Researcher: The target is the mycobacterial cell wall synthesis protein Wag31: MTAEDVRSTEFSKPPLGKRGYDKKSVDDFLALVARRLDGRGHLGPDDVRTIVFPKPPMFQRGYDEDEVDRLLDAVVATLER

The starting nanobody is: QVQLQESGGGLVQAGGSLRLSCAASGRTSGLLRTGWYRQAPGKEREFVATINTGGTTYYADSVKGRFTISRDNAKNTVYLQMNSLKPEDTAVYYCAAAQFSLPLGSIYEEIYTYWGQGTQVTVSS

The predicted pose of the binder on its target:
């Protein structure tokens, strides 16, 4: 998985009745991931495994949690190689 | 979309105390981690202390037992109580915050999206 793969990933809205992960928080963290995949920064696989995102603000829907989680699992696999 | 404002800095004699405040405004409900960093003239900025929304704390070895980080959720404010101050504590102190949380030992500056402008602390001998 490359930094371009991470930057180009789009996420669906969560299922009805779920709020998902806050978009800004996910976007900020994925920028750090992309930096690390480019050979910069300090993120390790344990950081990615344990990241906690807040819920989005009231009346806003975030990113689908399962889609974000699957991307992060692929990032962990890449970083552990 | 989040602004951080430090206050409480000043001039104090060695052995004295100061309390720094970091007030957050804007979209603050998503701030999950706050930290303090400091930079002395001619030195790299270094970690001081961090706290998550659950109140768990982590400190640099150089300040353990002298400094206490705390938070007031109702005021969206994080505090750094600095006791037994030494001339070596002289620095600009920066508040920083992130909209996600990592293990508290992950103290890299890059994890923080928002930074205050800093407040000067000067400890005279």
């Amino acid at each position: 998985m490359t930094a371009e793969d991470v930057r180009s990933t789009e996420f669906s809205k969560p299922p009805l009745g779920k709020r998902g992960y806050d978009k800004k928080s996910v976007d900020d963290f994925l920028a750090l991931v992309a930096r690390r995949l480019d050979g910069r920064g300090h993120l390790g696989p344990d950081d990615v495994r344990t990241i906690v995102f807040p819920k989005p603000p009231m009346f806003q829907r975030g990113y689908d949690e399962d889609e974000v989680d699957r991307l992060l699992d692929a990032v962990v696999a890449t970083l552990e190689r | 979309q989040v602004q951080l404002q430090e206050s409480g800095g000043g001039l104090v004699q060695a052995g004295g105390s100061l309390r720094l405040s970091c007030a957050a405004s804007g979209r603050t409900s998503g701030l999950l981690r706050t930290g303090w960093y400091r930079q002395a003239p001619g030195k790299e900025r270094e970690f001081v202390a961090t706290i998550n929304t659950g109140g768990t704390t982590y400190y640099a070895d150089s300040v353990k037992g002298r400094f206490t980080i705390s938070r007031d959720n109702a005021k969206n404010t994080v505090y750094l109580q600095m006791n037994s101050l030494k001339p070596e504590d002289t620095a600009v102190y920066y508040c920083a915050a992130a909209q996600f949380s990592l293990p508290l030992g992950s103290i890299y500056e890059e994890i923080y999206t928002y930074w205050g402008q800093g407040t000067q602390v000067t400890v005279s001998s």

Modeller: All structures and binding effects here are computed predictions, not laboratory measurements.

Researcher: Numbering sequentially along each chain, the first mutation is Q99L in CDR3. Gln99 touches target Ser25 and makes a backbone hydrogen bond to it. Which way does predicted affinity shift?

Modeller: Sharply upward, so Leu99 is kept. It preserves those contacts and adds packing against target Lys24, probably because leucine suits the hydrocarbon part of the lysine side chain.

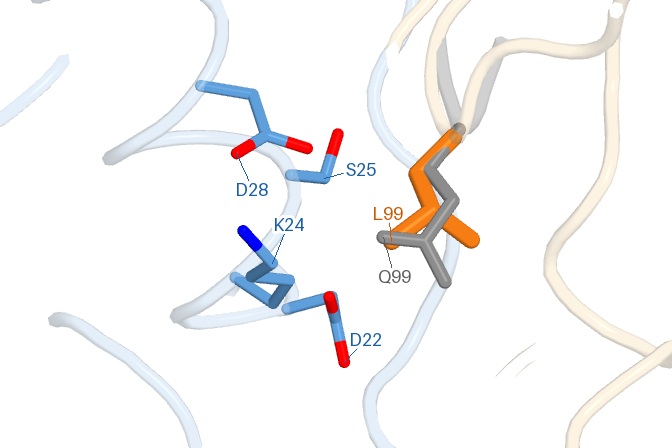
Q99L near target Lys24 and Ser25, with the old side chain gray, the new one orange and target residues blue. Here and below, any dashes link polar atoms that lie close in one sampled model; the description keeps to bonds found in a majority of the models.

Researcher: Next is R27Y+G30L+S101L. In CDR1, Arg27 forms a salt bridge with target Asp22 and touches Pro57, while Gly30 grazes Pro54. Ser101 pairs backbones with target Val52. Is binding predicted to be stronger?

Modeller: Yes, and all three carry forward. Tyr27 keeps target Pro57, Leu30 covers target Asp22 and Pro54, and Leu101 adds packing to its backbone bond. Together, the added packing may outweigh the lost salt bridge.

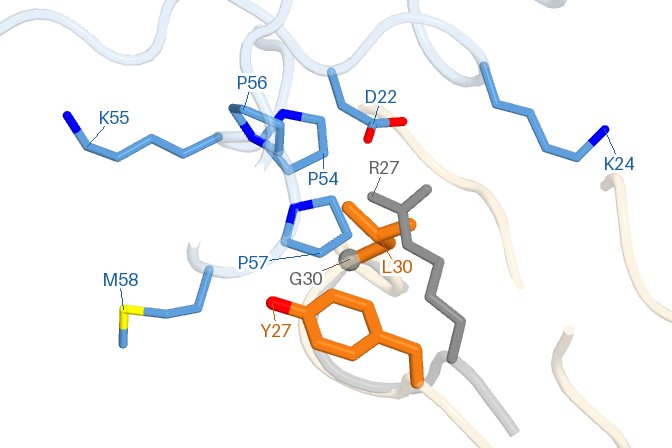
R27Y+G30L near target Asp22, Pro54 and Pro57.

Researcher: What is the predicted outcome of L99H+F100Y+I111V? Leu99 meets target Lys24 and Ser25, Phe100 lies against target Asp28, Phe29, Ile51 and Phe53, and Ile111 brushes target Leu32.

Modeller: A large reduction, so none is kept. His99 adds hydrogen bonds to target Ser25 and Asp28, but Tyr100 loses Asp28 and Phe53, and binder Thr113 loses its bond to Asp28. Histidine may be disturbing its neighbours.

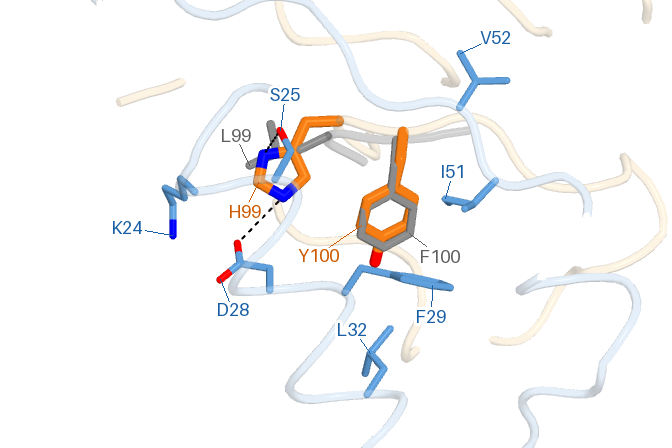
L99H+F100Y near target Ser25, Asp28, Phe29 and Ile51.

Researcher: Describe the change in predicted affinity from F100Y alone, at that same patch.

Modeller: It holds steady, and Phe100 stays. Tyrosine reaches the same target residues, suggesting that the ring does the work and the hydroxyl adds little.

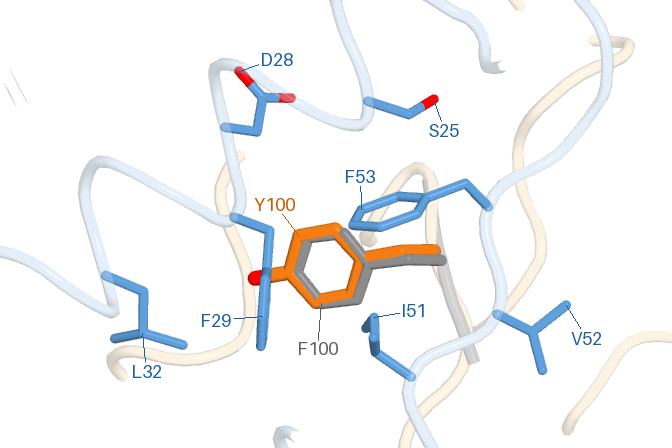
F100Y near target Asp28, Phe29, Ile51 and Phe53.

Researcher: Is the binder improved by F100Y+Y108N+I111L? Besides that ring, it changes Tyr108, which rests on target His42, and Ile111, beside target Leu32.

Modeller: It appears not; predicted binding is similar, so nothing is kept. Asn108 and Leu111 both reach target Asp47, while binder Leu102 and Ser106 lose it. The gains and losses may cancel.

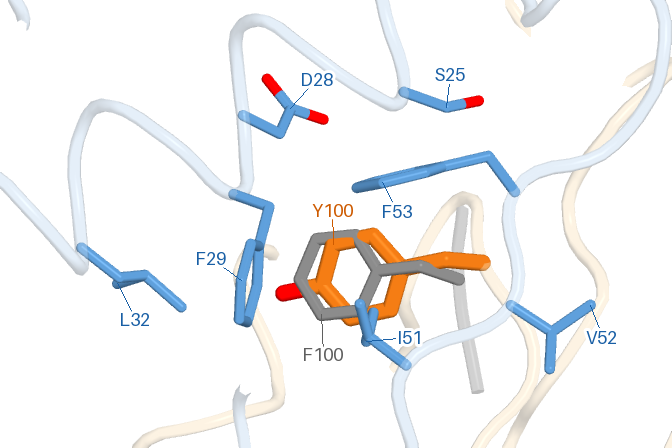
F100Y near target Phe29, Ile51 and Phe53.

Researcher: F100Y+L101F+E110D alters the same ring, Leu101 on target Val52, and Glu110, which touches target Leu32 and hydrogen-bonds to His42. Is modelled binding stronger or weaker?

Modeller: Neither, so the best design so far stands. Phe101 still holds target Val52, and Asp110 still bonds to target His42, which may explain the tolerance.

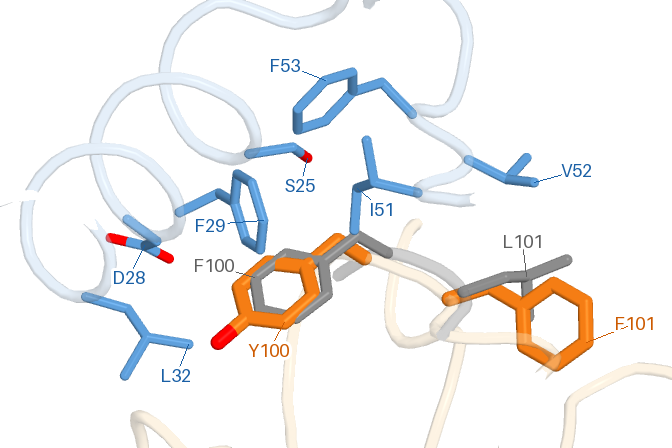
F100Y+L101F near target Phe29, Ile51, Val52 and Phe53.

Researcher: Which way does L99H alone shift affinity, replacing the leucine against target Lys24 and Ser25?

Modeller: Downward in the predictions, so Leu99 stays. Histidine keeps those contacts and adds hydrogen bonds to target Ser25 and Asp28. These may not repay the cost of stripping water from a polar ring.

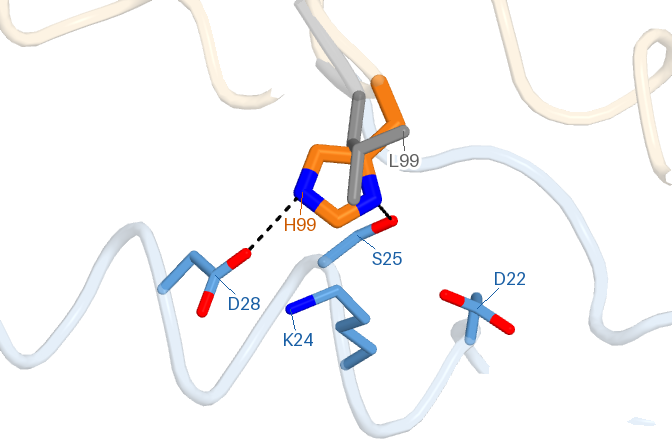
L99H near target Lys24, Ser25 and Asp28.

Researcher: Is F100P+L101V+Y108A predicted to bind more strongly? The old residues contact the target's Phe29 patch, Val52 and His42, respectively.

Modeller: No, far more weakly, and it is dropped. No reliable binding arrangement emerges. Losing aromatic surface and putting proline beside the backbone pairing could both hurt.

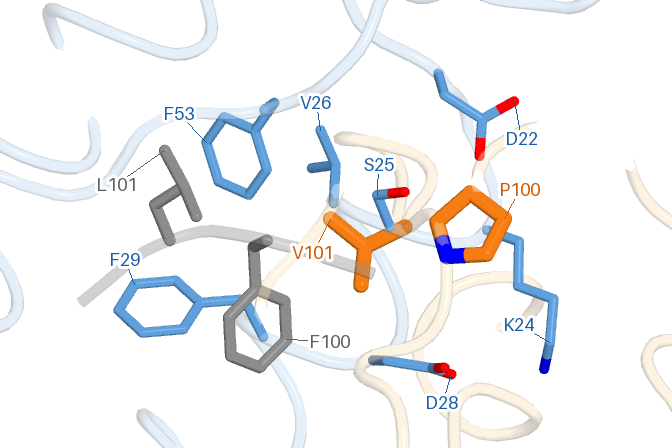
F100P+L101V laid onto the earlier design's pose, near target Asp28, Phe29 and Phe53.

Researcher: What is the computed outcome of Y27V+L32N+E110D? Binder Tyr27 and Leu32 rest on target Pro57 and Pro54, and Glu110 bonds to target His42.

Modeller: A large reduction, so it is discarded. The new contacts are uncertain. Since E110D is tolerated in an earlier combination, poorer CDR1 packing on the prolines seems the likelier cause.

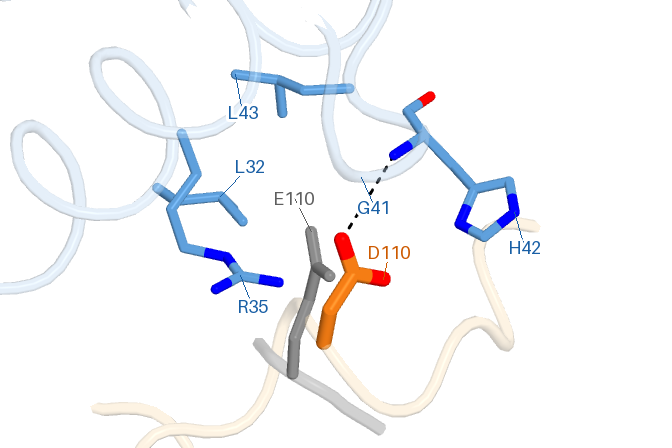
E110D near target Leu32, Arg35 and His42.

Researcher: Describe the effect of F100L+P103L+Y114W. Phe100 covers the target's Phe29 patch, Pro103 skims target Asp47 and Thr50, and Tyr114 just reaches target Lys24.

Modeller: Predicted affinity falls steeply, and none is retained. The binder cannot be placed confidently. Losing the ring at 100 may matter, but this step does not isolate it.

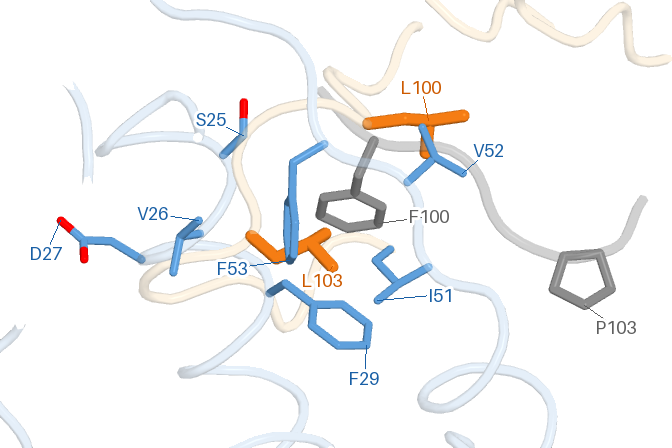
F100L+P103L laid onto the earlier design's pose, near target Phe29, Ile51 and Phe53.

Researcher: Does Y27R+Y108H+E110D improve the binder? Tyr27 touches target Pro57, and the other two engage target His42.

Modeller: It appears not; predicted binding worsens greatly, so it is set aside. Arg27 and His108 keep those contacts, but Asp110 trades its hydrogen bonds for a salt bridge with target Arg35. That may be a poor exchange, though any of the mutations could contribute.

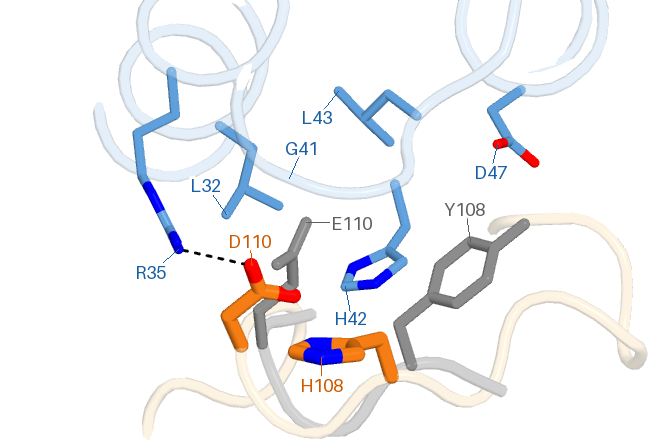
Y108H+E110D near target Leu32, Arg35 and His42.

Researcher: Stronger or weaker with R33N+L102F+I111L? Arg33 in CDR1 has no stable target contact, Leu102 lies on target Asp47 and Ile51, and Ile111 grazes target Leu32.

Modeller: Stronger by prediction, making this the best design so far. Asn33 makes no lasting contact, Phe102 only brushes target Ile51, and Leu111 lightly meets target Leu32 and Leu43. These contacts do not explain the gain.

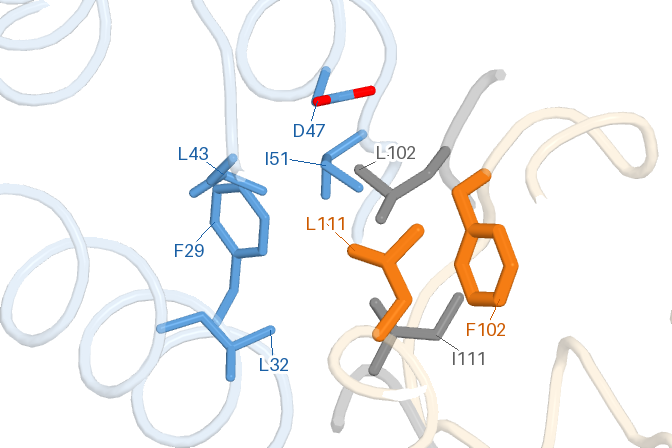
L102F+I111L near target Leu32, Leu43, Asp47 and Ile51.

Researcher: Which way does T56S move affinity? Thr56, in CDR2, has no consistent target contact.

Modeller: Neither way in the predictions, and Thr56 stays. Serine is equally uninvolved, so losing a methyl group probably matters little.

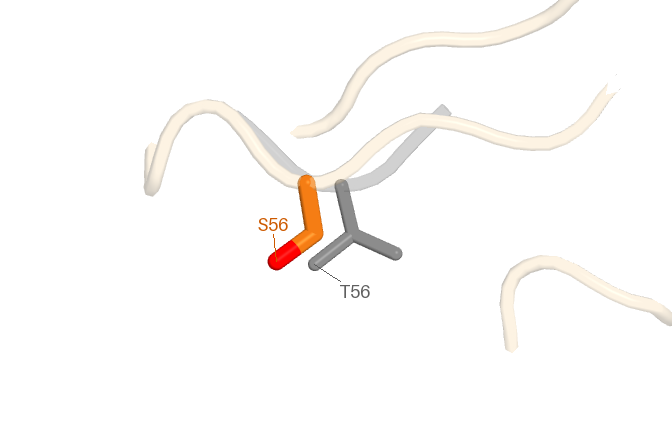
T56S, with no target residue close enough to draw.

Researcher: Is Y27R+L99H+L101V predicted to bind more strongly? Tyr27 now contacts target Asp22, Lys24 and Pro57, while the leucines cover target Lys24, Ser25 and Val52.

Modeller: No, far more weakly, so it is rejected. There is no dependable pose to inspect. L99H is unfavourable alone, and the other mutations may cost further packing.

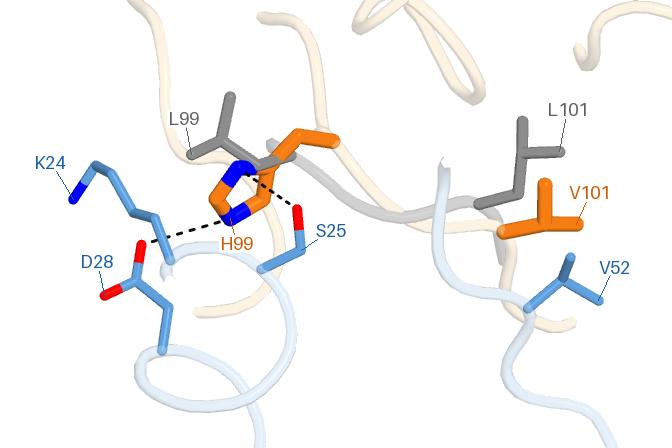
L99H+L101V near target Lys24, Ser25, Asp28 and Val52.

Researcher: What is the predicted outcome of L31I+F100Y+L104P? Phe100 occupies its usual patch, while Leu31 in CDR1 and Leu104 in CDR3 lack steady target contacts.

Modeller: An improvement, and all three are kept. Tyr100 covers the same patch, and Ile31 and Pro104 remain uninvolved, so their contacts offer no clear explanation. Proline might stiffen CDR3 helpfully, but no step isolates it.

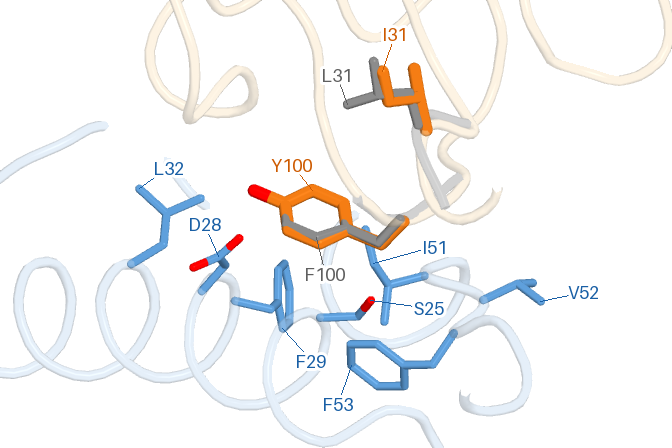
L31I+F100Y with target Asp28, Phe29, Ile51 and Phe53.

Researcher: Describe the effect of L99R, again replacing the leucine on target Lys24 and Ser25.

Modeller: Predicted affinity falls, so Leu99 remains. Arginine gains a salt bridge with target Asp28 but brings positive charge close to Lys24. Repulsion and the cost of shedding water probably outweigh the bridge.

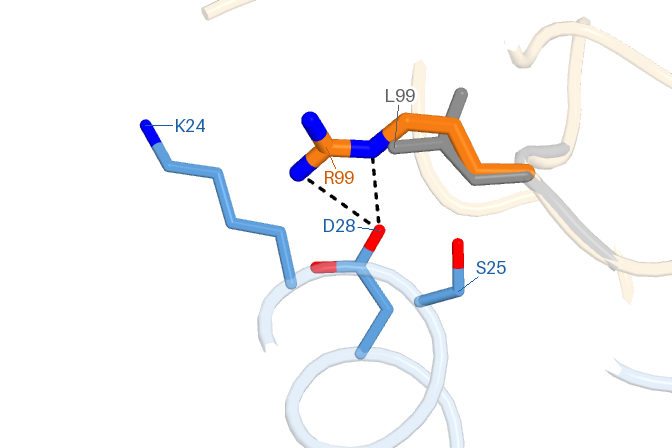
L99R near target Lys24, Ser25 and Asp28.

Researcher: Is the binder improved by L30G+L101S+E110D? Leu30 covers target Asp22, Pro54 and Pro57, Leu101 holds target Val52, and Glu110 bonds to the backbone of target His42 and Leu43.

Modeller: It appears not; predicted binding worsens, and none is adopted. Gly30 loses its contacts, Ser101 keeps only its backbone bond, and Asp110 loses target Gly41 and Leu43. The shorter side chains probably leave too little contact.

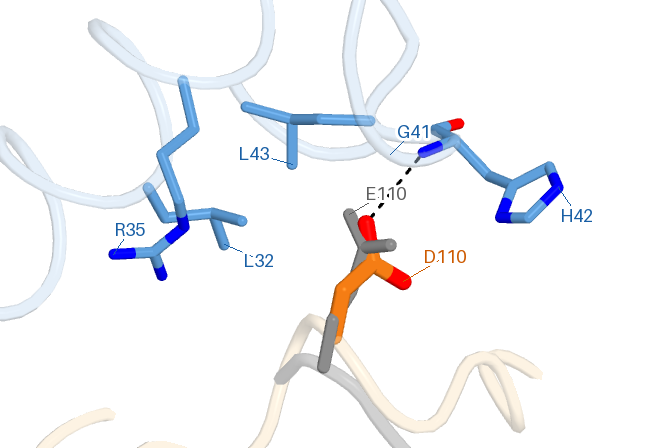
E110D near target Leu32, Gly41, His42 and Leu43.

Researcher: Which design is best overall?

Modeller: The one carrying R27Y+G30L+L31I+R33N+Q99L+F100Y+S101L+L102F+L104P+I111L. It has a confidently modelled interface and is predicted to bind far better than the start: QVQLQESGGGLVQAGGSLRLSCAASGYTSLILNTGWYRQAPGKEREFVATINTGGTTYYADSVKGRFTISRDNAKNTVYLQMNSLKPEDTAVYYCAAALYLFPPGSIYEELYTYWGQGTQVTVSS

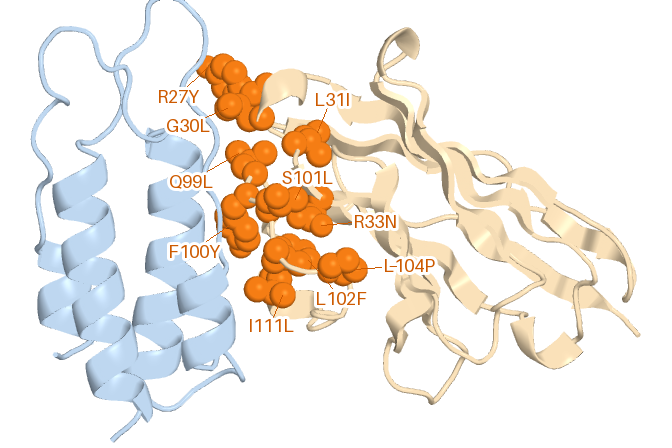
The final complex, with the target pale blue, the binder pale orange and side chains that differ from the start as orange spheres.

Researcher: What does this target want from a binder?

Modeller: The predictions favor a largely hydrophobic CDR3 core. The clearest preference is leucine at 99, against target Lys24 and Ser25. Position 100 suits phenylalanine or tyrosine against target Asp28, Phe29, Ile51 and Phe53, and 101 suits a bulky nonpolar residue that packs and pairs backbones with target Val52.

Combined mutations suggest, less firmly, tyrosine at binder position 27 and leucines at 30 and 32 near target Pro54 and Pro57. They also favor glutamate at 110, reaching the target backbone around His42, though aspartate is sometimes tolerated.

The predictions argue against polar or charged residues at 99, even when they add hydrogen bonds or a salt bridge, and against combinations that remove the aromatic ring at 100 or trim the CDR1 packing.